# A nanobody at the tyrosine-bearing face of ribosomal protein uL13

A tyrosine on a helix of the bacterial large ribosomal subunit protein uL13 marks the site studied here, which extends from that helix into neighbouring loops. Every structure and binding effect described below comes from computation, and none has been measured.

Target sequence: MEKIIVDAQNKSLGRLSTEIAYYLQGKHRTDYDPSKDFPVFVYVKNLDKVKFTGKKFDQKVFYKHTGYIGHLKEIKLKDLWGKNKLKVLKLVLSRMLPKNKLREKRLKRIKLLEENGQTTSSFN

Starting nanobody: QVQLQESGGGLVQPGGSLRLSCAASGSIDGIFAAGWYRQAPGKQREPVAISRIFDPEYYAEPVKGRFTISRDNAQNKVYLQMNSLKPEDTAVYYCWLGQMRSDRPSWGQGTQVTVSS

The predicted pose of the binder on its target:
Amino acid sequence: MEKIIVDAQNKSLGRLSTEIAYYLQGKHRTDYDPSKDFPVFVYVKNLDKVKFTGKKFDQKVFYKHTGYIGHLKEIKLKDLWGKNKLKVLKLVLSRMLPKNKLREKRLKRIKLLEENGQTTSSFN
Amino acid sequence: QVQLQESGGGLVQPGGSLRLSCAASGSIDGIFAAGWYRQAPGKQREPVAISRIFDPEYYAEPVKGRFTISRDNAQNKVYLQMNSLKPEDTAVYYCWLGQMRSDRPSWGQGTQVTVSS
């Protein structure tokens, strides 16, 4: 079991997500093997200090199926970020991670690191 | 799809130098790592030097201080400067490249390096 701390301060959400996806997949390892699940747990500190460009924060949207055929609900980044920053991070990461059986497991390995080194499983 | 072409291998005397080059072509999107592996006869392929976008460069212990990896991202090339070569550096050297969107790294065909007097 490997644990890696990633500092989000002064990083864009996209850059942060790219770095986290890199670690979750074990791509930093010299024994990297895409067929293996080597558990890497990523602890994110300073998630509240992620930088946004003004246009990205105001304009980015996510879509959610409402259960009706052909119907999508628009959810703005800034609204979701205000409610649950970790959820936004996981949404972006789910689109970056390979669509295989490991994706959901890897998303669960992201934790928040509190200012004093304590961890949380969610940010609500 | 990415294609890798190595060059710069050959026969060199002990203490000599070689510079390996790897040119990447095709659909290249988001390189997270690029580097060199080698395989000597009867041995397993092993990492030699790897440039990683979020971590310090990796060098295998036998090559530290003698080999230097570098990248030209504008031309999608990776280089391995090999100085003070020893007979134990004799191997086929493989270029290796990992893309952020891909589960599978790309490998070159290999280039022979032979260090012998």

Residues are numbered sequentially along each chain, without an antibody numbering scheme. The tyrosine is the target's Tyr22, initially met by the binder's Phe32, Phe54, Asp55 and Met100. Each trial makes one replacement in the parent, the best design up to that point.

## The loop around target Tyr32 and Thr30

The first trial changes the binder's aspartate 103 to asparagine, in CDR3, and computed binding stays about level. Asp103 hydrogen-bonds through its backbone to the target's Tyr32 and rests against Pro98, whereas Asn103 only grazes these residues and Pro34. The contacts do not explain why this loosening costs so little, and the parent is retained.

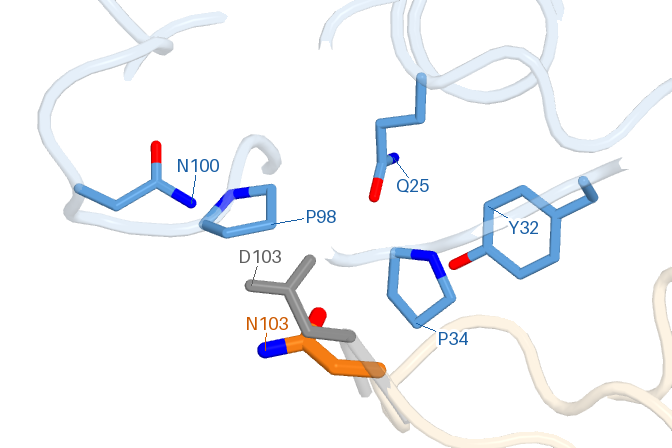
Aspartate 103 to asparagine near target Tyr32, Pro34 and Pro98, with the old side chain gray, the new one orange and target residues blue. Each close-up shows one of several predicted models, with close polar atoms joined by dashes; some don't hold up in repeat predictions, and the text doesn't count them.

Changing tyrosine 58 to threonine, in CDR2, sends computed binding sharply down. The binder's Tyr58 lies against the target's Thr30, and the variant cannot be placed reliably. A short, branched side chain probably fails to cover the surface that the ring reaches.

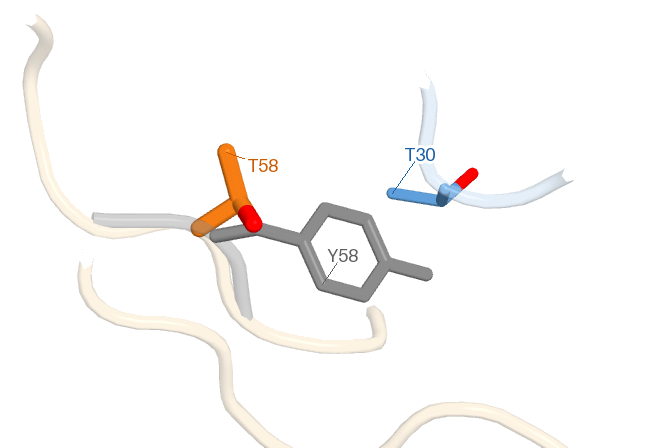
Tyrosine 58 to threonine beside target Thr30, overlaid on the parent's pose.

## The helical tyrosines

With aspartate 55 to tyrosine, also in CDR2, the nanobody is expected to be a much weaker binder. Its Asp55 hydrogen-bonds to the target's Tyr22 and Tyr23 and nestles against the latter. No dependable pose emerges with tyrosine, whose bulk may be a poor substitute for a compact carboxylate that accepts bonds from hydroxyl groups.

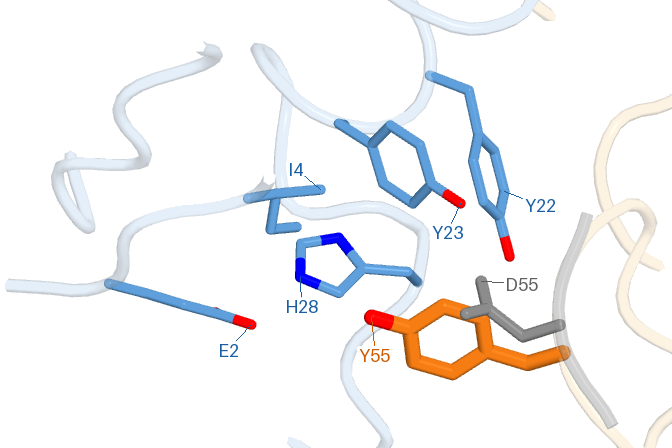
Aspartate 55 to tyrosine near target Tyr22, Tyr23 and His28.

## CDR3 and the target's loops

Computed binding goes up when aspartate 103 is changed to glutamate. The binder's Glu103 keeps the backbone bond to the target's Tyr32 and the packing on Pro98, and adds a hydrogen bond to Asn100. The extra methylene plausibly brings the carboxylate within reach of that amide. This design becomes the parent.

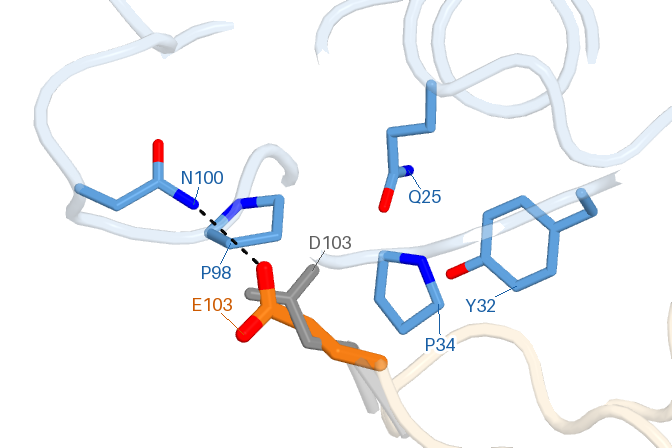
Aspartate 103 to glutamate among target Tyr32, Pro98 and Asn100.

Next door in CDR3, serine 102 to valine leaves computed binding essentially unchanged. The binder's Ser102 makes a backbone hydrogen bond to the target's Lys27, which Val102 hardly brushes. That bond appears dispensable, but valine offers no evident gain and serine stays.

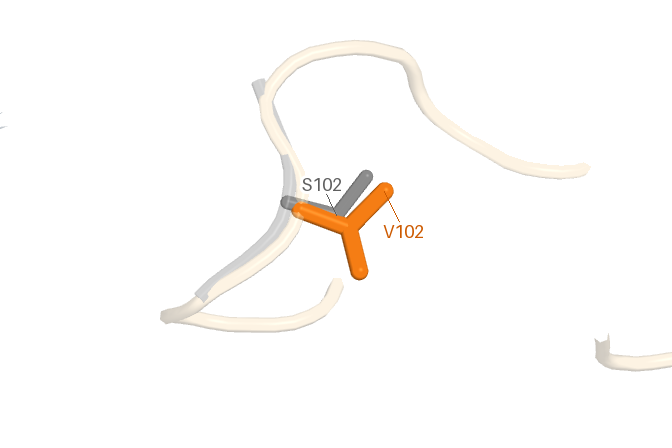
Serine 102 to valine, with no target residue near enough to be drawn.

## CDR2 along the helix and adjoining loop

The replacement of aspartate 55 by threonine takes computed binding far down. The binder's Thr55 still hydrogen-bonds to the target's Tyr22 and packs against Tyr23, but the hydrogen bond to Tyr23 disappears, as does the packing of binder Ile53 on Tyr22. A single hydroxyl apparently cannot engage both tyrosines as the carboxylate does.

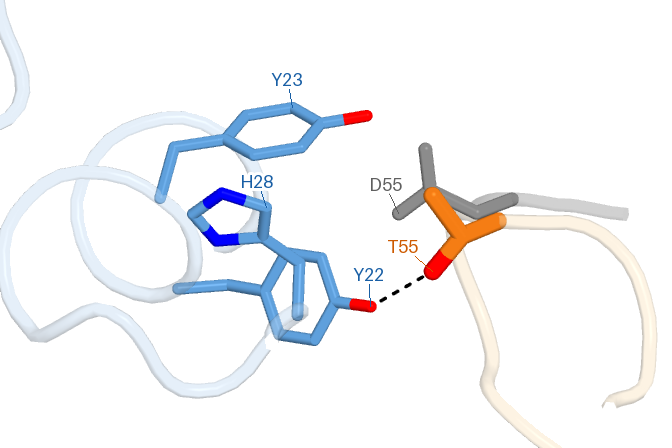
Aspartate 55 to threonine beside target Tyr22, Tyr23 and His28.

Phenylalanine 54 to leucine gives what is expected to be a far weaker binder. The parent's ring lies across the target's Thr18, Glu19 and Tyr22, while its backbone bonds to Tyr23. Leucine yields no trustworthy pose, suggesting that hydrophobicity is insufficient without a broad, flat face.

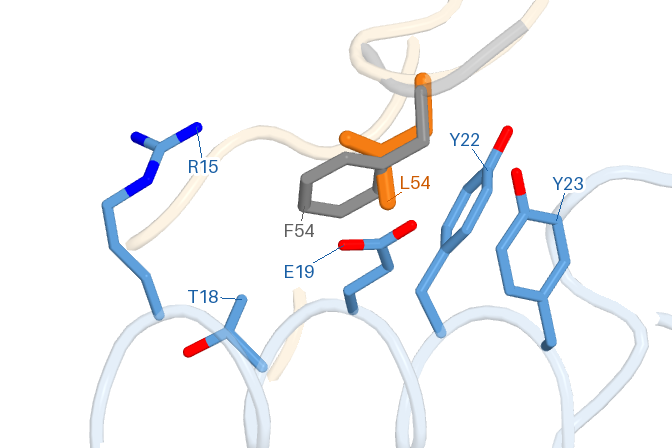
Phenylalanine 54 to leucine against target Thr18, Glu19, Tyr22 and Tyr23.

For aspartate 55 to arginine, computed binding goes steeply down, and the complex is left without a reliable arrangement. Arginine reverses the charge and puts a long hydrogen-bond donor where a short acceptor meets the target's Tyr22 and Tyr23. Either difference could contribute.

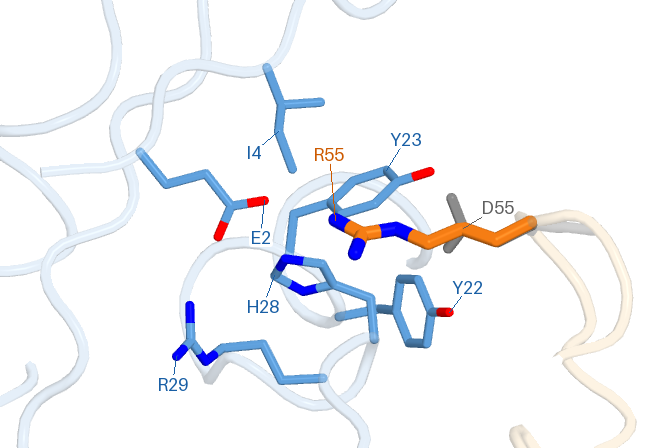
Aspartate 55 to arginine near target Tyr22, Tyr23 and His28, superposed on the parent's pose.

A much weaker binder is also expected from arginine 52 to valine. The binder's Arg52 hydrogen-bonds to the backbone of the target's His28, a bond that valine's short, nonpolar side chain cannot form. Its loss may be why the variant has no well-defined placement.

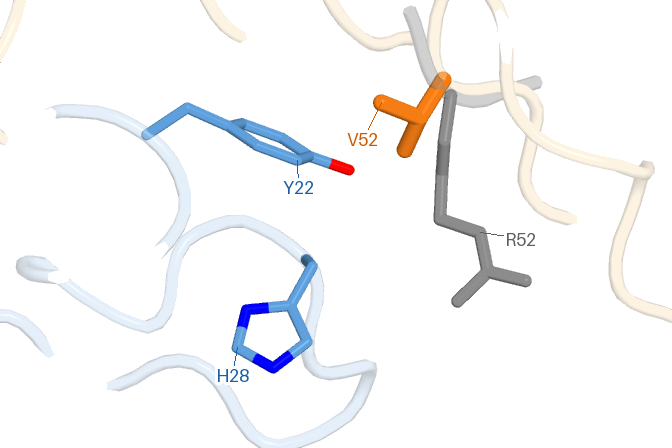
Arginine 52 to valine near target Tyr22 and His28, overlaid on the parent's pose.

When phenylalanine 54 is changed to glycine, computed binding goes down heavily. Nothing remains of the side chain that covers the target's Thr18, Glu19 and Tyr22, and no credible pose is found. Added flexibility in CDR2 may compound the loss.

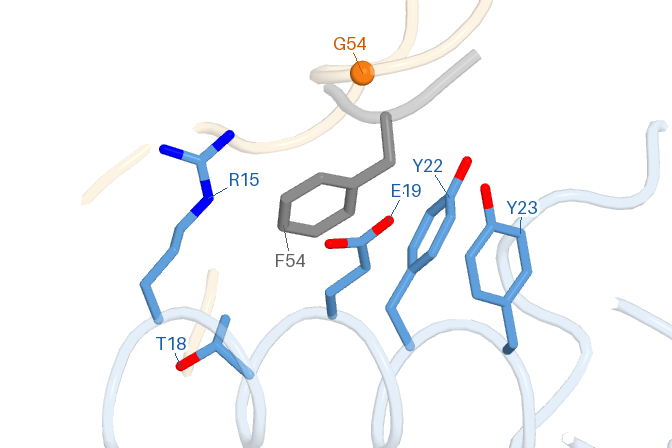
Phenylalanine 54 to glycine by target Thr18, Glu19 and Tyr22, shown in the parent's pose.

Tyrosine 58 to arginine is expected to make a considerably weaker binder. Arginine is long enough to reach the target's Thr30 in principle, yet the variant's placement is uncertain. Together with the threonine trial, this suggests that the rigid ring matters more than length alone.

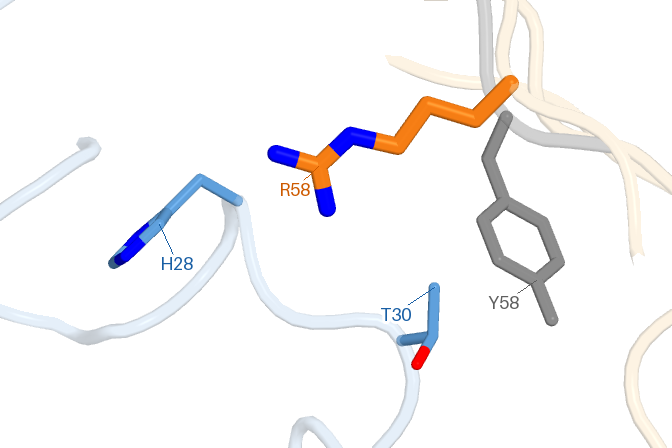
Tyrosine 58 to arginine near target His28 and Thr30, superposed on the parent's pose.

The trial of aspartate 55 to glutamate brings computed binding far down. The charge is preserved, but no convincing pose survives. Bonding to the target's Tyr22 and Tyr23 seems to require the carboxylate at a precise distance from the backbone, so the lengthening that helps at binder position 103 is unsuitable here.

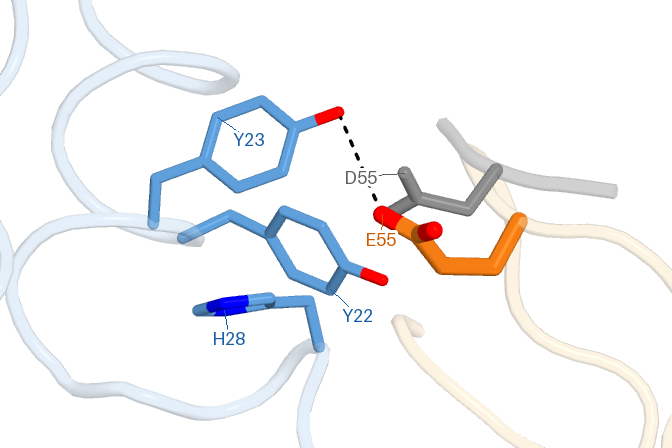
Aspartate 55 to glutamate beside target Tyr22, Tyr23 and His28.

Replacing phenylalanine 54 with valine again produces an expected binder much weaker than the parent, with no settled pose. Valine probably cannot span the helix from the target's Thr18 to Tyr22. All the smaller, nonaromatic residues tried here point to a need for the ring.

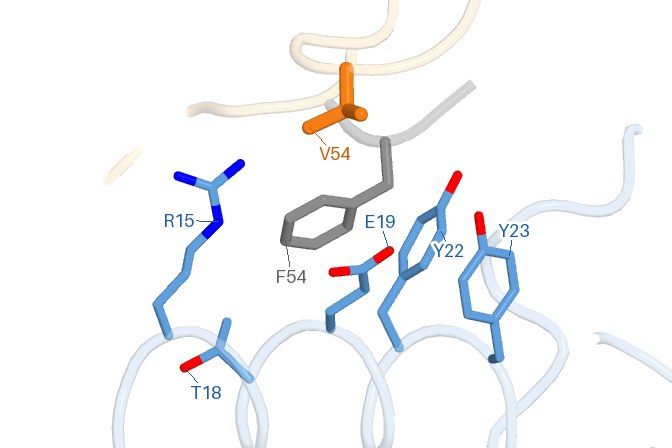
Phenylalanine 54 to valine by target Thr18, Glu19 and Tyr22, overlaid on the parent's pose.

With aspartate 55 to glycine, computed binding goes down by a wide margin, and the variant cannot be positioned with assurance. Glycine has no side chain to offer the target's Tyr22 and Tyr23. Crowding alone is therefore unlikely to account for this position's sensitivity, and the aspartate's own bonds appear important.

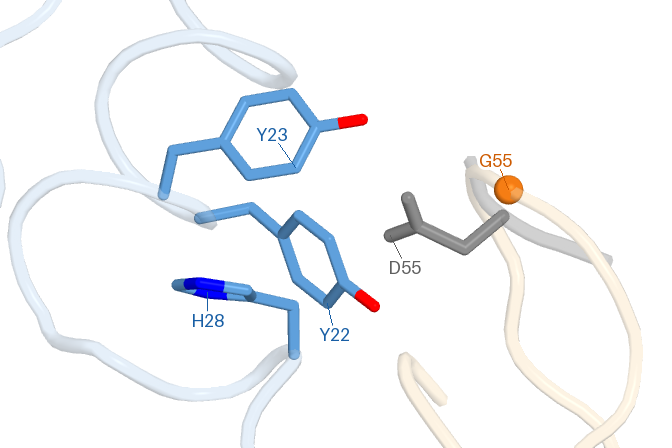
Aspartate 55 to glycine near target Tyr22, Tyr23 and His28.

## CDR3 against target Tyr32

Proline 105 to leucine, in CDR3, is expected to give a stronger binder. The binder's Pro105 scarcely reaches the target's Tyr32, whereas Leu105 packs against it. Elsewhere, binder Arg52 now also packs on target His28. A longer nonpolar side chain suits an aromatic neighbour, although releasing proline's backbone constraint may help too. This design, carrying Glu103 and Leu105, becomes the parent.

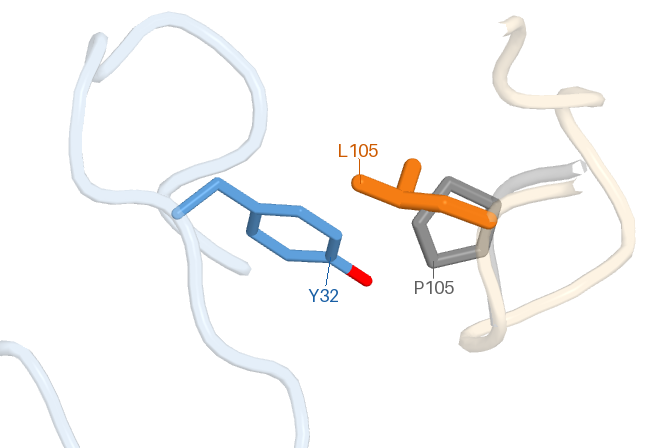
Proline 105 to leucine beside target Tyr32.

Changing glutamate 103 to aspartate in this parent makes computed binding go down. The binder's Asp103 still rests on the target's Pro98 but loses both the hydrogen bond to Asn100 and the backbone bond to Tyr32. This supports the inference that glutamate's reach is useful, and Glu103 is kept.

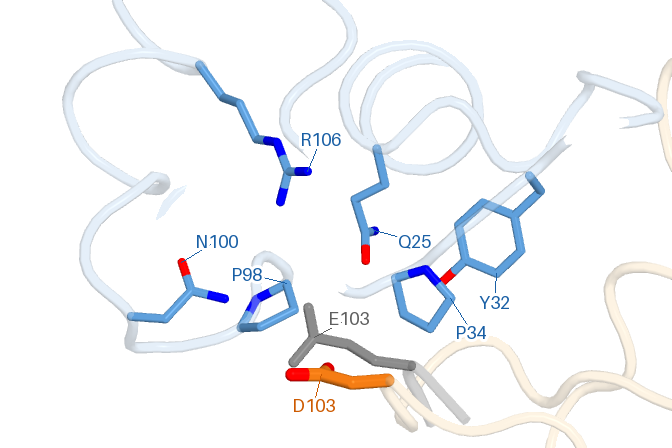
Glutamate 103 to aspartate among target Tyr32, Pro98 and Asn100.

## The complex as a whole

The best design combines aspartate 103 to glutamate with proline 105 to leucine. It is expected to be a much stronger binder than the starting nanobody, although its modelled interface is only moderately certain.

Final sequence: QVQLQESGGGLVQPGGSLRLSCAASGSIDGIFAAGWYRQAPGKQREPVAISRIFDPEYYAEPVKGRFTISRDNAQNKVYLQMNSLKPEDTAVYYCWLGQMRSERLSWGQGTQVTVSS

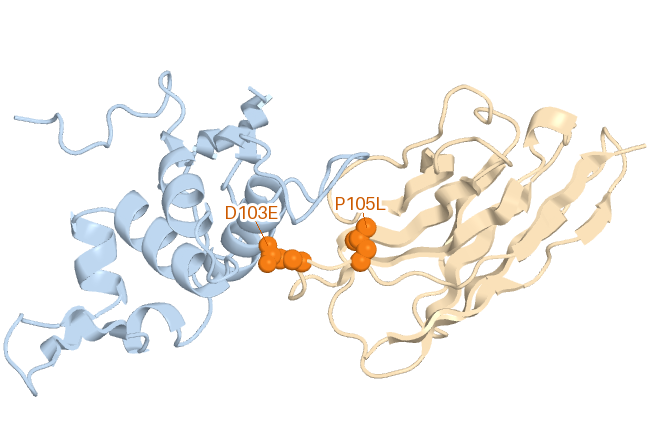
The final complex, with the target pale blue, the binder pale orange and side chains that differ from the start as orange spheres.

## What uL13 asks of a binder

The predictions favor an intact CDR2: a phenylalanine ring at binder position 54 over the target's Thr18, Glu19 and Tyr22, and a short carboxylate at 55 bonding to Tyr22 and Tyr23. They likewise favor arginine at 52 for the backbone of target His28, and tyrosine at 58 against target Thr30. Binder Phe32, Tyr37, Ile50, Ile53 and Met100 also make contact, but their replacement is untested.

In CDR3, the predictions favor glutamate at 103, long enough to reach target Asn100, and leucine at 105 to pack on target Tyr32, while position 102 accepts serine or valine. They argue against removing the rings at 54 and 58, trading Arg52 for a small hydrophobic residue, shortening Glu103, or altering the length or charge of Asp55.